# Nanobody variants against the mRNA interferase MazF

Target, MazF from Paenibacillaceae: MDKDPEISEIWTARIYFKGKVGKNKPRPVLIINFQEESGEYTIQEITSVKPKDPPTYYDGFKKVIEKWKESGLDEPSYVKCAPTNTHKVERVRLKDYIGITSEDDFEAIIEKIFDSRKLPK

Starting nanobody: QVQLVESGGGMVQPGGSLRLSCAASGFTFSNYIMSWVRRAPGKGPEWVSTIIHSGGSTYYADSVKGRFTISRDNAKNTLYLQMNSLKPEDTALYYCARLPFQPGPEIVIGHWGQGTQVTVSS

Predicted complex (target, then binder):
Amino acid sequence: MDKDPEISEIWTARIYFKGKVGKNKPRPVLIINFQEESGEYTIQEITSVKPKDPPTYYDGFKKVIEKWKESGLDEPSYVKCAPTNTHKVERVRLKDYIGITSEDDFEAIIEKIFDSRKLPK
Amino acid sequence: QVQLVESGGGMVQPGGSLRLSCAASGFTFSNYIMSWVRRAPGKGPEWVSTIIHSGGSTYYADSVKGRFTISRDNAKNTLYLQMNSLKPEDTALYYCARLPFQPGPEIVIGHWGQGTQVTVSS
Repeated sequence: MDKDPEISEIWTARIYFKGKVGKNKPRPVLIINFQEESGEYTIQEITSVKPKDPPTYYDGFKKVIEKWKESGLDEPSYVKCAPTNTHKVERVRLKDYIGITSEDDFEAIIEKIFDSRKLPK
Repeated sequence: QVQLVESGGGMVQPGGSLRLSCAASGFTFSNYIMSWVRRAPGKGPEWVSTIIHSGGSTYYADSVKGRFTISRDNAKNTLYLQMNSLKPEDTALYYCARLPFQPGPEIVIGHWGQGTQVTVSS
């Protein structure tokens, strides 16, 4: 049965980059928000590429998914928590359900996403 | 339509306590990070506190740390701010607000309510 994405779930998504027309491979993404008014989902990129040693600047934004296997992922994975890794997409871009993050993982990830941004003044 | 209605403000002596409430309707409250913002007389808005979707993590401005506690009840669509050890400097119009995540480096405060007045004076 088809279901709609829910917050904290991992789905595959087609993300199109600027100016490109063509096929993109679906990628794992974390659902972090949904706006009922527009029907848009806010998603955060997931990668299996572990931080380098020594870490790059961008590796500092990676948050490990501790219970990646229980969350339906095939290998150790990280949420990319930088603001540039956040996307708004329509439902049609969200293809396959992968799983759901643990409560502890989701909370820690949201904290890192929040902390990566400037607080309102 | 999105509505945020603050209540619980009033006049209190220094050292006193107040509990603010914010009733949310017109949206799925549990999907949003929520904040309290205040506006003192003649000043611009000042961020006070933020709480994530589940209520598991909270953040506070330095000026209120240790005195204020933000909380939420997602079953009742309600946001709270417990204010203890109140000071005259806390006198302000207090608003609750949504923080939808969006692409970009800044957190943008979304909808605000109409506010509830807190006055701390002897």

The site combined a MazF helix bearing Ile110, Ile113 and Phe114, strands around Ile32 and His87, and the loop from Arg117 to Pro120. The nanobody's CDR2 lay against the helix, while CDR3 reached all three elements. Numbering is sequential along each chain and follows no antibody scheme. All structures and binding effects here were computed and would need confirming by experiment.

Design 1. The mutation p.Ile52Leu changed a CDR2 residue that rested against MazF Glu107 and Ile110. The binder bearing it was predicted to underperform the running best, then the starting nanobody. No reliable pose emerged, so contacts could not explain the cost of such a conservative change.

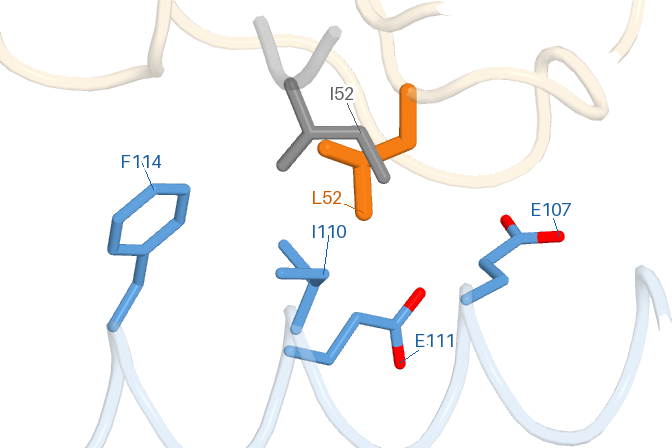
Close-up of p.Ile52Leu, with the old side chain gray, the new one orange, and MazF Glu107, Ile110, Glu111 and Phe114 blue. In every panel, a dashed line is a polar contact in that particular model; the discussion ignores those that don't recur across predictions.

Design 2. In CDR3, p.Gln102Phe and p.Pro103Gly replaced a glutamine with a backbone hydrogen bond to MazF Arg117 and a proline lying against MazF His87 and Lys88. The takeaway for this pair was that predicted binding deteriorated. The binder could not be placed confidently. Glycine may have loosened the loop, but neither mutation was tested alone.

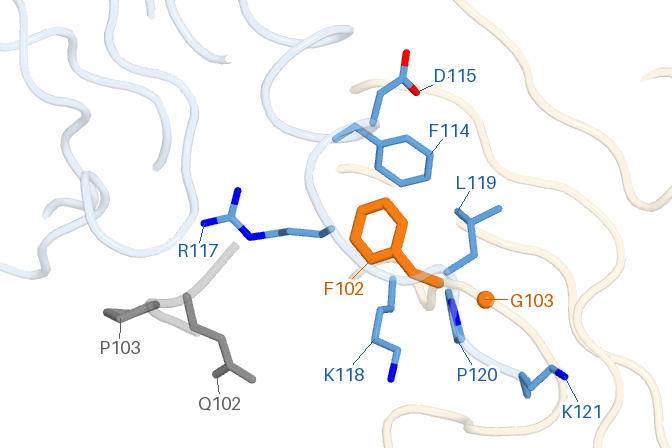
Mutations p.Gln102Phe and p.Pro103Gly, laid onto the earlier pose near MazF Phe114, Arg117 and Lys118.

Design 3. This design combined p.Asn31Lys in CDR1 with p.Gln102Leu and p.Ile107Leu in CDR3. Asn31 had touched MazF Ile7, and the Gln102 backbone had bonded to MazF Arg117. Ile107 had nestled among MazF Phe114, Arg117 and Pro120, pairing backbones with the target's Lys118. Under these mutations, modelled affinity moved downward. The pose was too uncertain to suggest a cause.

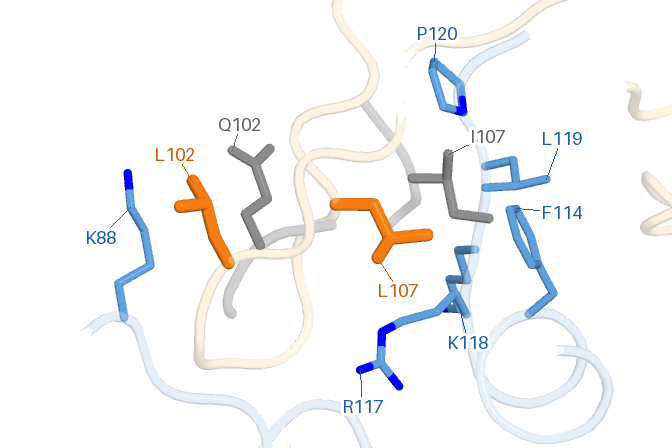
Mutations p.Ile107Leu and p.Gln102Leu, with MazF Lys88, Phe114, Arg117 and Pro120.

Design 4. Here p.Tyr32Arg altered a CDR1 tyrosine that grazed MazF Asn33 through Glu37, and p.Ser57Gly removed a CDR2 hydroxyl bonded to MazF Glu111. The binder bearing both fell short of the running best in the predictions. It had no dependable pose, so the missing hydrogen bond was only a possible reason.

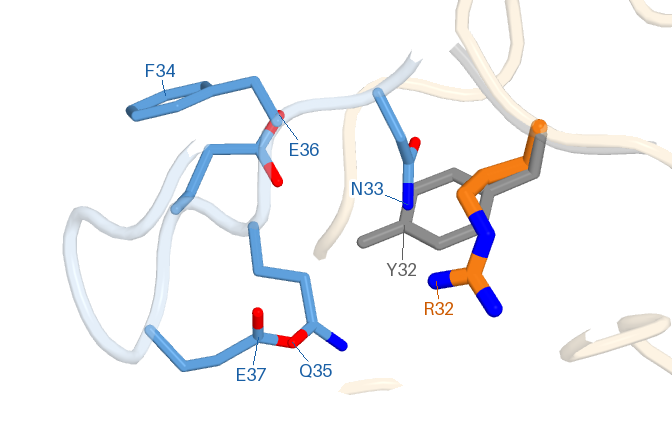
Mutation p.Tyr32Arg, laid onto the earlier pose beside MazF Asn33 through Glu37.

Design 5. In CDR2, p.His53Leu replaced a histidine that leaned on MazF Ile110. The upshot was that predicted binding improved greatly, and this became the running best. Leu53 contacted MazF Phe106, Glu107 and Ile110, probably because an aliphatic side chain suited that largely greasy helix face better than a polar ring. Elsewhere, binder Tyr32 settled against MazF Ile7 and binder Ile33 against MazF Ile110 and Phe114, although binder Arg98 lost its salt bridge to MazF Glu37.

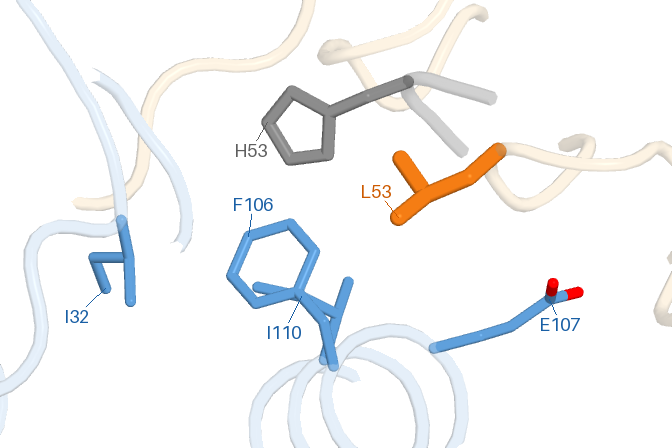
Mutation p.His53Leu, with MazF Ile32, Phe106, Glu107 and Ile110.

Design 6. Next came p.Tyr32Phe, p.Phe101Met and p.Pro103Tyr. Tyr32 had touched MazF Ile7 and hydrogen-bonded to the target's Phe34 backbone. In CDR3, Phe101 had sat among MazF Ile32, Ile110, Ile113, Phe114 and Arg117, and Pro103 against MazF Thr86, His87 and Lys88. Under these mutations, computed affinity dropped sharply, and no convincing pose remained. Losing the hydroxyl, the well-packed ring or the rigid proline could each have contributed.

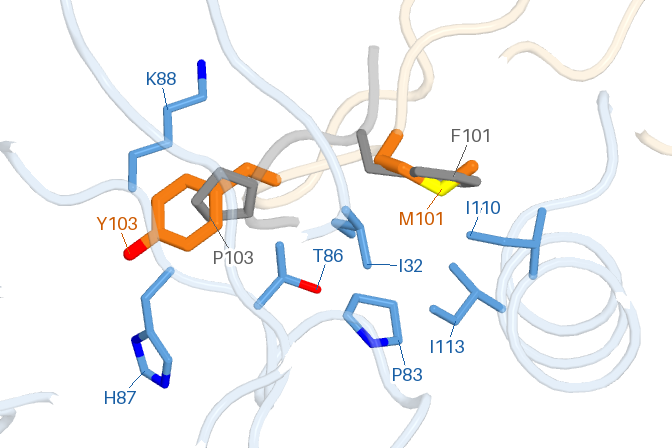
Mutations p.Phe101Met and p.Pro103Tyr, with MazF Ile32, His87, Ile110 and Ile113.

Design 7. The mutation p.Pro105Tyr changed a CDR3 residue whose backbone paired with that of MazF Lys118. The binder bearing it was predicted to perform much like the running best and was not kept. Tyr105 preserved the hydrogen bond and reached MazF Pro83, suggesting that the main chain mattered more here than added packing.

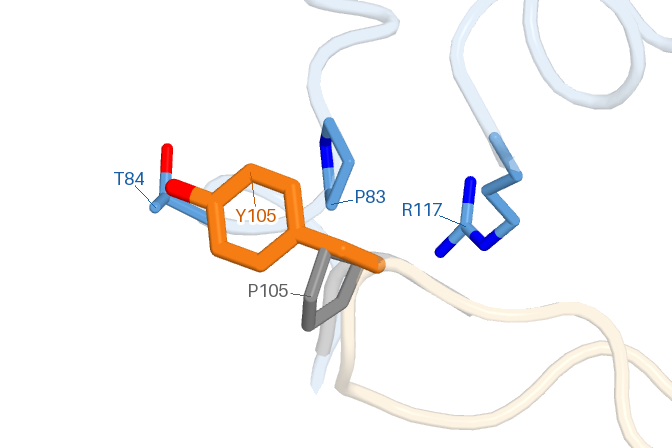
Mutation p.Pro105Tyr, with MazF Pro83, Thr84 and Arg117.

Design 8. This design carried p.Ser54Phe, p.Gln102Pro and p.Ile107Leu. Ser54 in CDR2 had hydrogen-bonded to MazF Glu107, while Gln102 and Ile107 had held the target's Arg117 to Pro120 loop. The takeaway was that predicted binding deteriorated badly. In a shifted pose, Phe54 met MazF Glu103, and Pro102 lay among MazF Ile32, Thr86, Ile113 and Arg117. Leu107 found no consistent partner, and binder Ile33 left the helix. The new contacts apparently did not repay those lost.

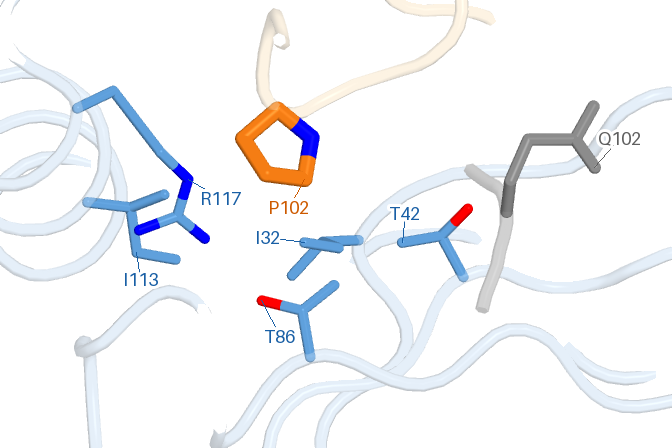
Mutation p.Gln102Pro, with the old binder laid onto the new pose near MazF Ile32, Thr86, Ile113 and Arg117.

Design 9. In CDR1, p.Ile33Met replaced a residue tucked against MazF Ile110 and Phe114. Under this one mutation, expected affinity fell steeply. The model gave no trustworthy pose, but perhaps the compact, branched isoleucine fitted where a longer, more flexible chain could not.

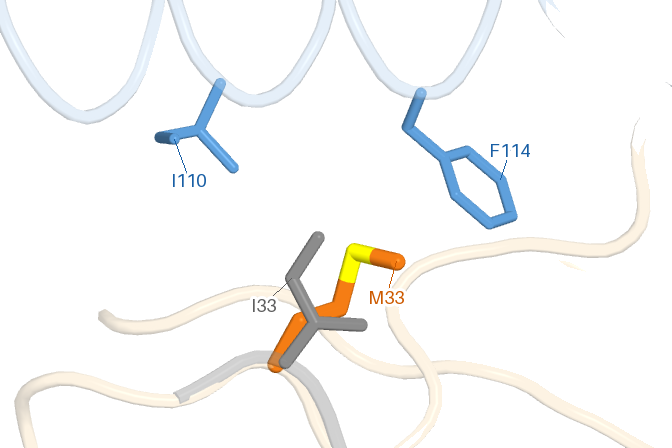
Mutation p.Ile33Met, laid onto the earlier pose beside MazF Ile110 and Phe114.

Design 10. With p.Tyr32Arg and p.Leu53Arg, positive charges replaced the tyrosine at MazF Ile7 and Phe34 and the leucine at MazF Phe106, Glu107 and Ile110. The binder bearing them was predicted to trail the running best by a wide margin. It docked differently, with salt bridges from Arg32 to MazF Glu103 and Glu107 and from Arg53 to MazF Glu111. These acidic residues may have drawn it away from a better-packed arrangement.

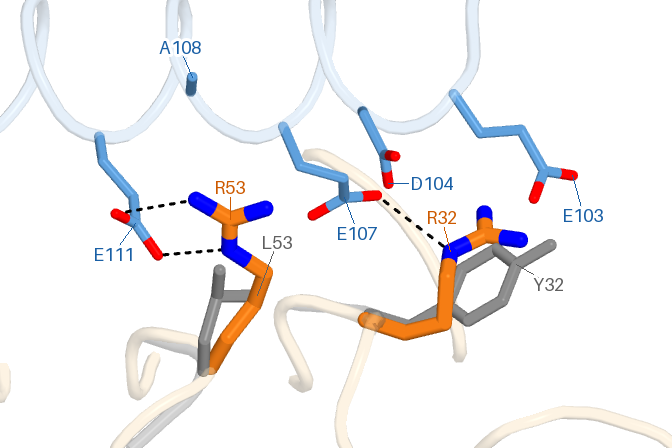
Mutations p.Leu53Arg and p.Tyr32Arg, with the old binder laid onto the new pose near MazF Glu103, Glu107 and Glu111.

Design 11. This design joined p.Leu53Gly and p.Gly56Arg in CDR2 with p.Pro100Asp in CDR3. Leu53 had covered MazF Phe106, Glu107 and Ile110, whereas Gly56 and Pro100 had only brushed MazF Glu107 and Asn33, respectively. The upshot was that predicted binding improved, and all three mutations entered the running best. Arg56 formed a salt bridge with MazF Asp104, Asp100 packed against MazF Asn33, and binder Arg98 bonded to the target's Phe34 backbone. Gly53 made almost no contact, so these gains plausibly outweighed the missing leucine, though none was isolated.

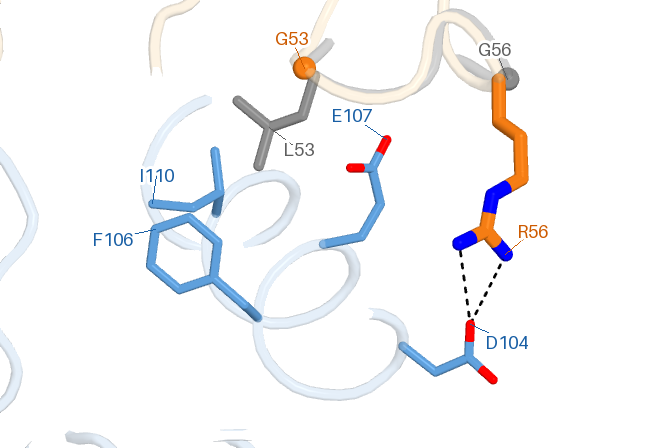
Mutations p.Leu53Gly and p.Gly56Arg, with MazF Asp104, Phe106, Glu107 and Ile110.

Design 12. In CDR3, p.Gly104Glu and p.Pro105Phe replaced a glycine that skimmed MazF Pro83 and Arg117 and the proline paired with MazF Lys118. Under this pair, modelled affinity moved far downward. Glu104 made a backbone hydrogen bond to MazF Arg117, and Phe105 made the same contacts as the earlier tyrosine. Binder Asp100 gained a salt bridge to MazF Lys88, but binder Ile33 lost MazF Phe114, and binder Phe101 lost its backbone bond to MazF Thr42. Since tyrosine had been tolerated at 105, replacing the flexible glycine seemed the likelier cause.

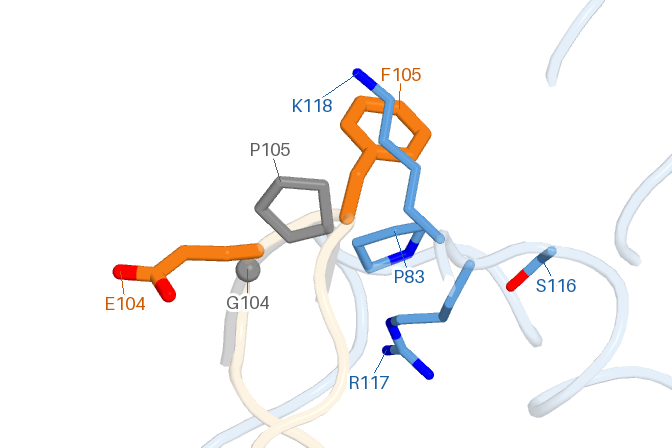
Mutations p.Pro105Phe and p.Gly104Glu, with MazF Pro83, Ser116, Arg117 and Lys118.

Design 13. The mutation p.Pro103Leu changed the proline seated on MazF Thr86, His87 and Lys88. The binder bearing it greatly underperformed the running best in the predictions. Leu103 retained only the first two contacts, and binder Leu103's neighbours in the fold also suffered: Ile52, Arg56 and Arg98 lost their holds on MazF Glu111, Asp104 and Phe34, respectively. Such widespread losses suggested that proline set a CDR3 shape on which other contacts depended.

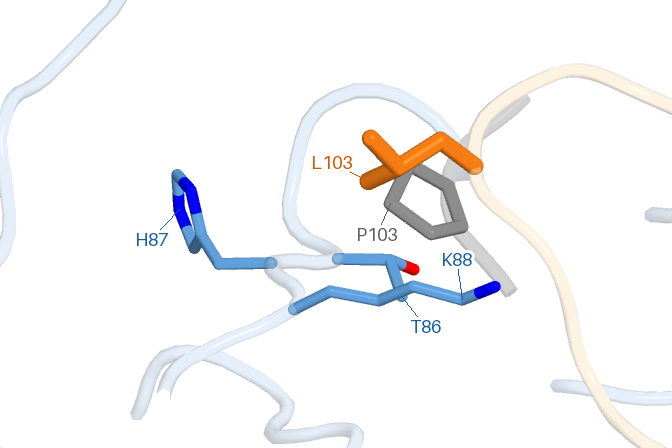
Mutation p.Pro103Leu, with MazF Thr86, His87 and Lys88.

Design 14. Together, p.Phe101Leu and p.Ile107Phe relocated an aromatic ring within CDR3. Phe101 had contacted MazF Ile32, Ile110, Ile113 and Phe114, and Ile107 had lain against MazF Phe114, Arg117 and Leu119. The takeaway was that predicted binding held roughly steady, and the running best stood. Leu101 packed only against MazF Ile32 and Ile113. Phe107 spread over MazF Phe114 and Arg117 through Pro120, though without the backbone bond to the target's Lys118. Broader packing at one position may have offset the losses.

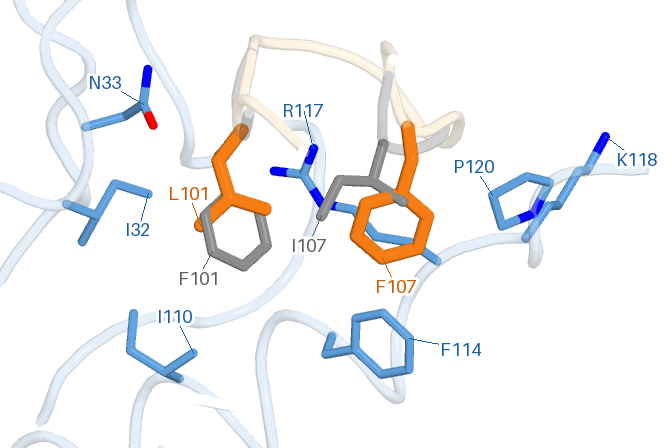
Mutations p.Phe101Leu and p.Ile107Phe, with MazF Ile32, Ile110, Phe114, Arg117 and Pro120.

Design 15. In CDR2, p.Ile52Leu and p.Gly53Leu replaced an isoleucine now against MazF Glu111 and Phe114 and a glycine that scarcely reached MazF Glu107. Under this pair, predicted affinity moved upward, and both were kept. Leu52 preserved the isoleucine's contacts and Leu53 covered MazF Phe106 and Ile110, while binder Arg56 lost its salt bridge. Restored packing at 53 was the likelier source of the gain, since p.Ile52Leu alone had fared worse, albeit in a different background.

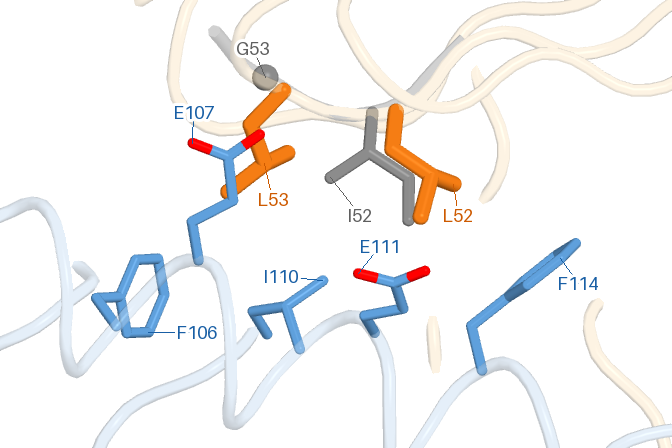
Mutations p.Ile52Leu and p.Gly53Leu, with MazF Phe106, Ile110, Glu111 and Phe114.

Design 15 was the best overall. It differed from the start by p.Ile52Leu, p.His53Leu, p.Gly56Arg and p.Pro100Asp, and was predicted to bind far better, through a confidently modelled interface.

Final nanobody: QVQLVESGGGMVQPGGSLRLSCAASGFTFSNYIMSWVRRAPGKGPEWVSTILLSGRSTYYADSVKGRFTISRDNAKNTLYLQMNSLKPEDTALYYCARLDFQPGPEIVIGHWGQGTQVTVSS

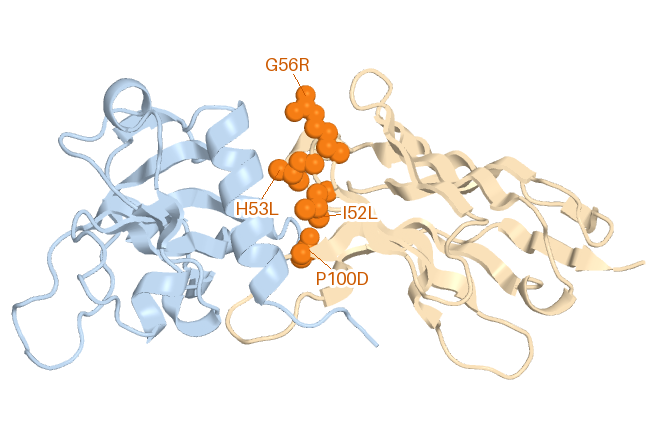
The whole final complex, with MazF pale blue, the nanobody pale orange, and side chains that differ from the start as orange spheres.

The predictions favored hydrophobic cover for MazF Phe106, Ile110, Ile113 and Phe114, supplied chiefly by binder Ile33, Leu52, Leu53, Tyr59 and Phe101. Single mutations supported leucine over histidine at 53, isoleucine over methionine at 33, and proline over leucine at 103, where CDR3 met the target's His87 strand. Along the MazF Arg117 to Pro120 loop, the favored designs used CDR3 backbone hydrogen bonds and a hydrophobic side chain at binder 107. They also kept the polar contacts of binder Tyr32, Ser54 and Ser57.

In the binder, tyrosine at 105 was tolerated, as was Leu101 paired with Phe107, while Arg56 and Asp100 had support only in combination. The predictions argued against replacing Pro103 or lengthening Ile33 and, less certainly, against glutamate at 104 or arginines at 32 and 53. New salt bridges did not by themselves ensure better predicted binding, particularly when packing against the helix was disturbed.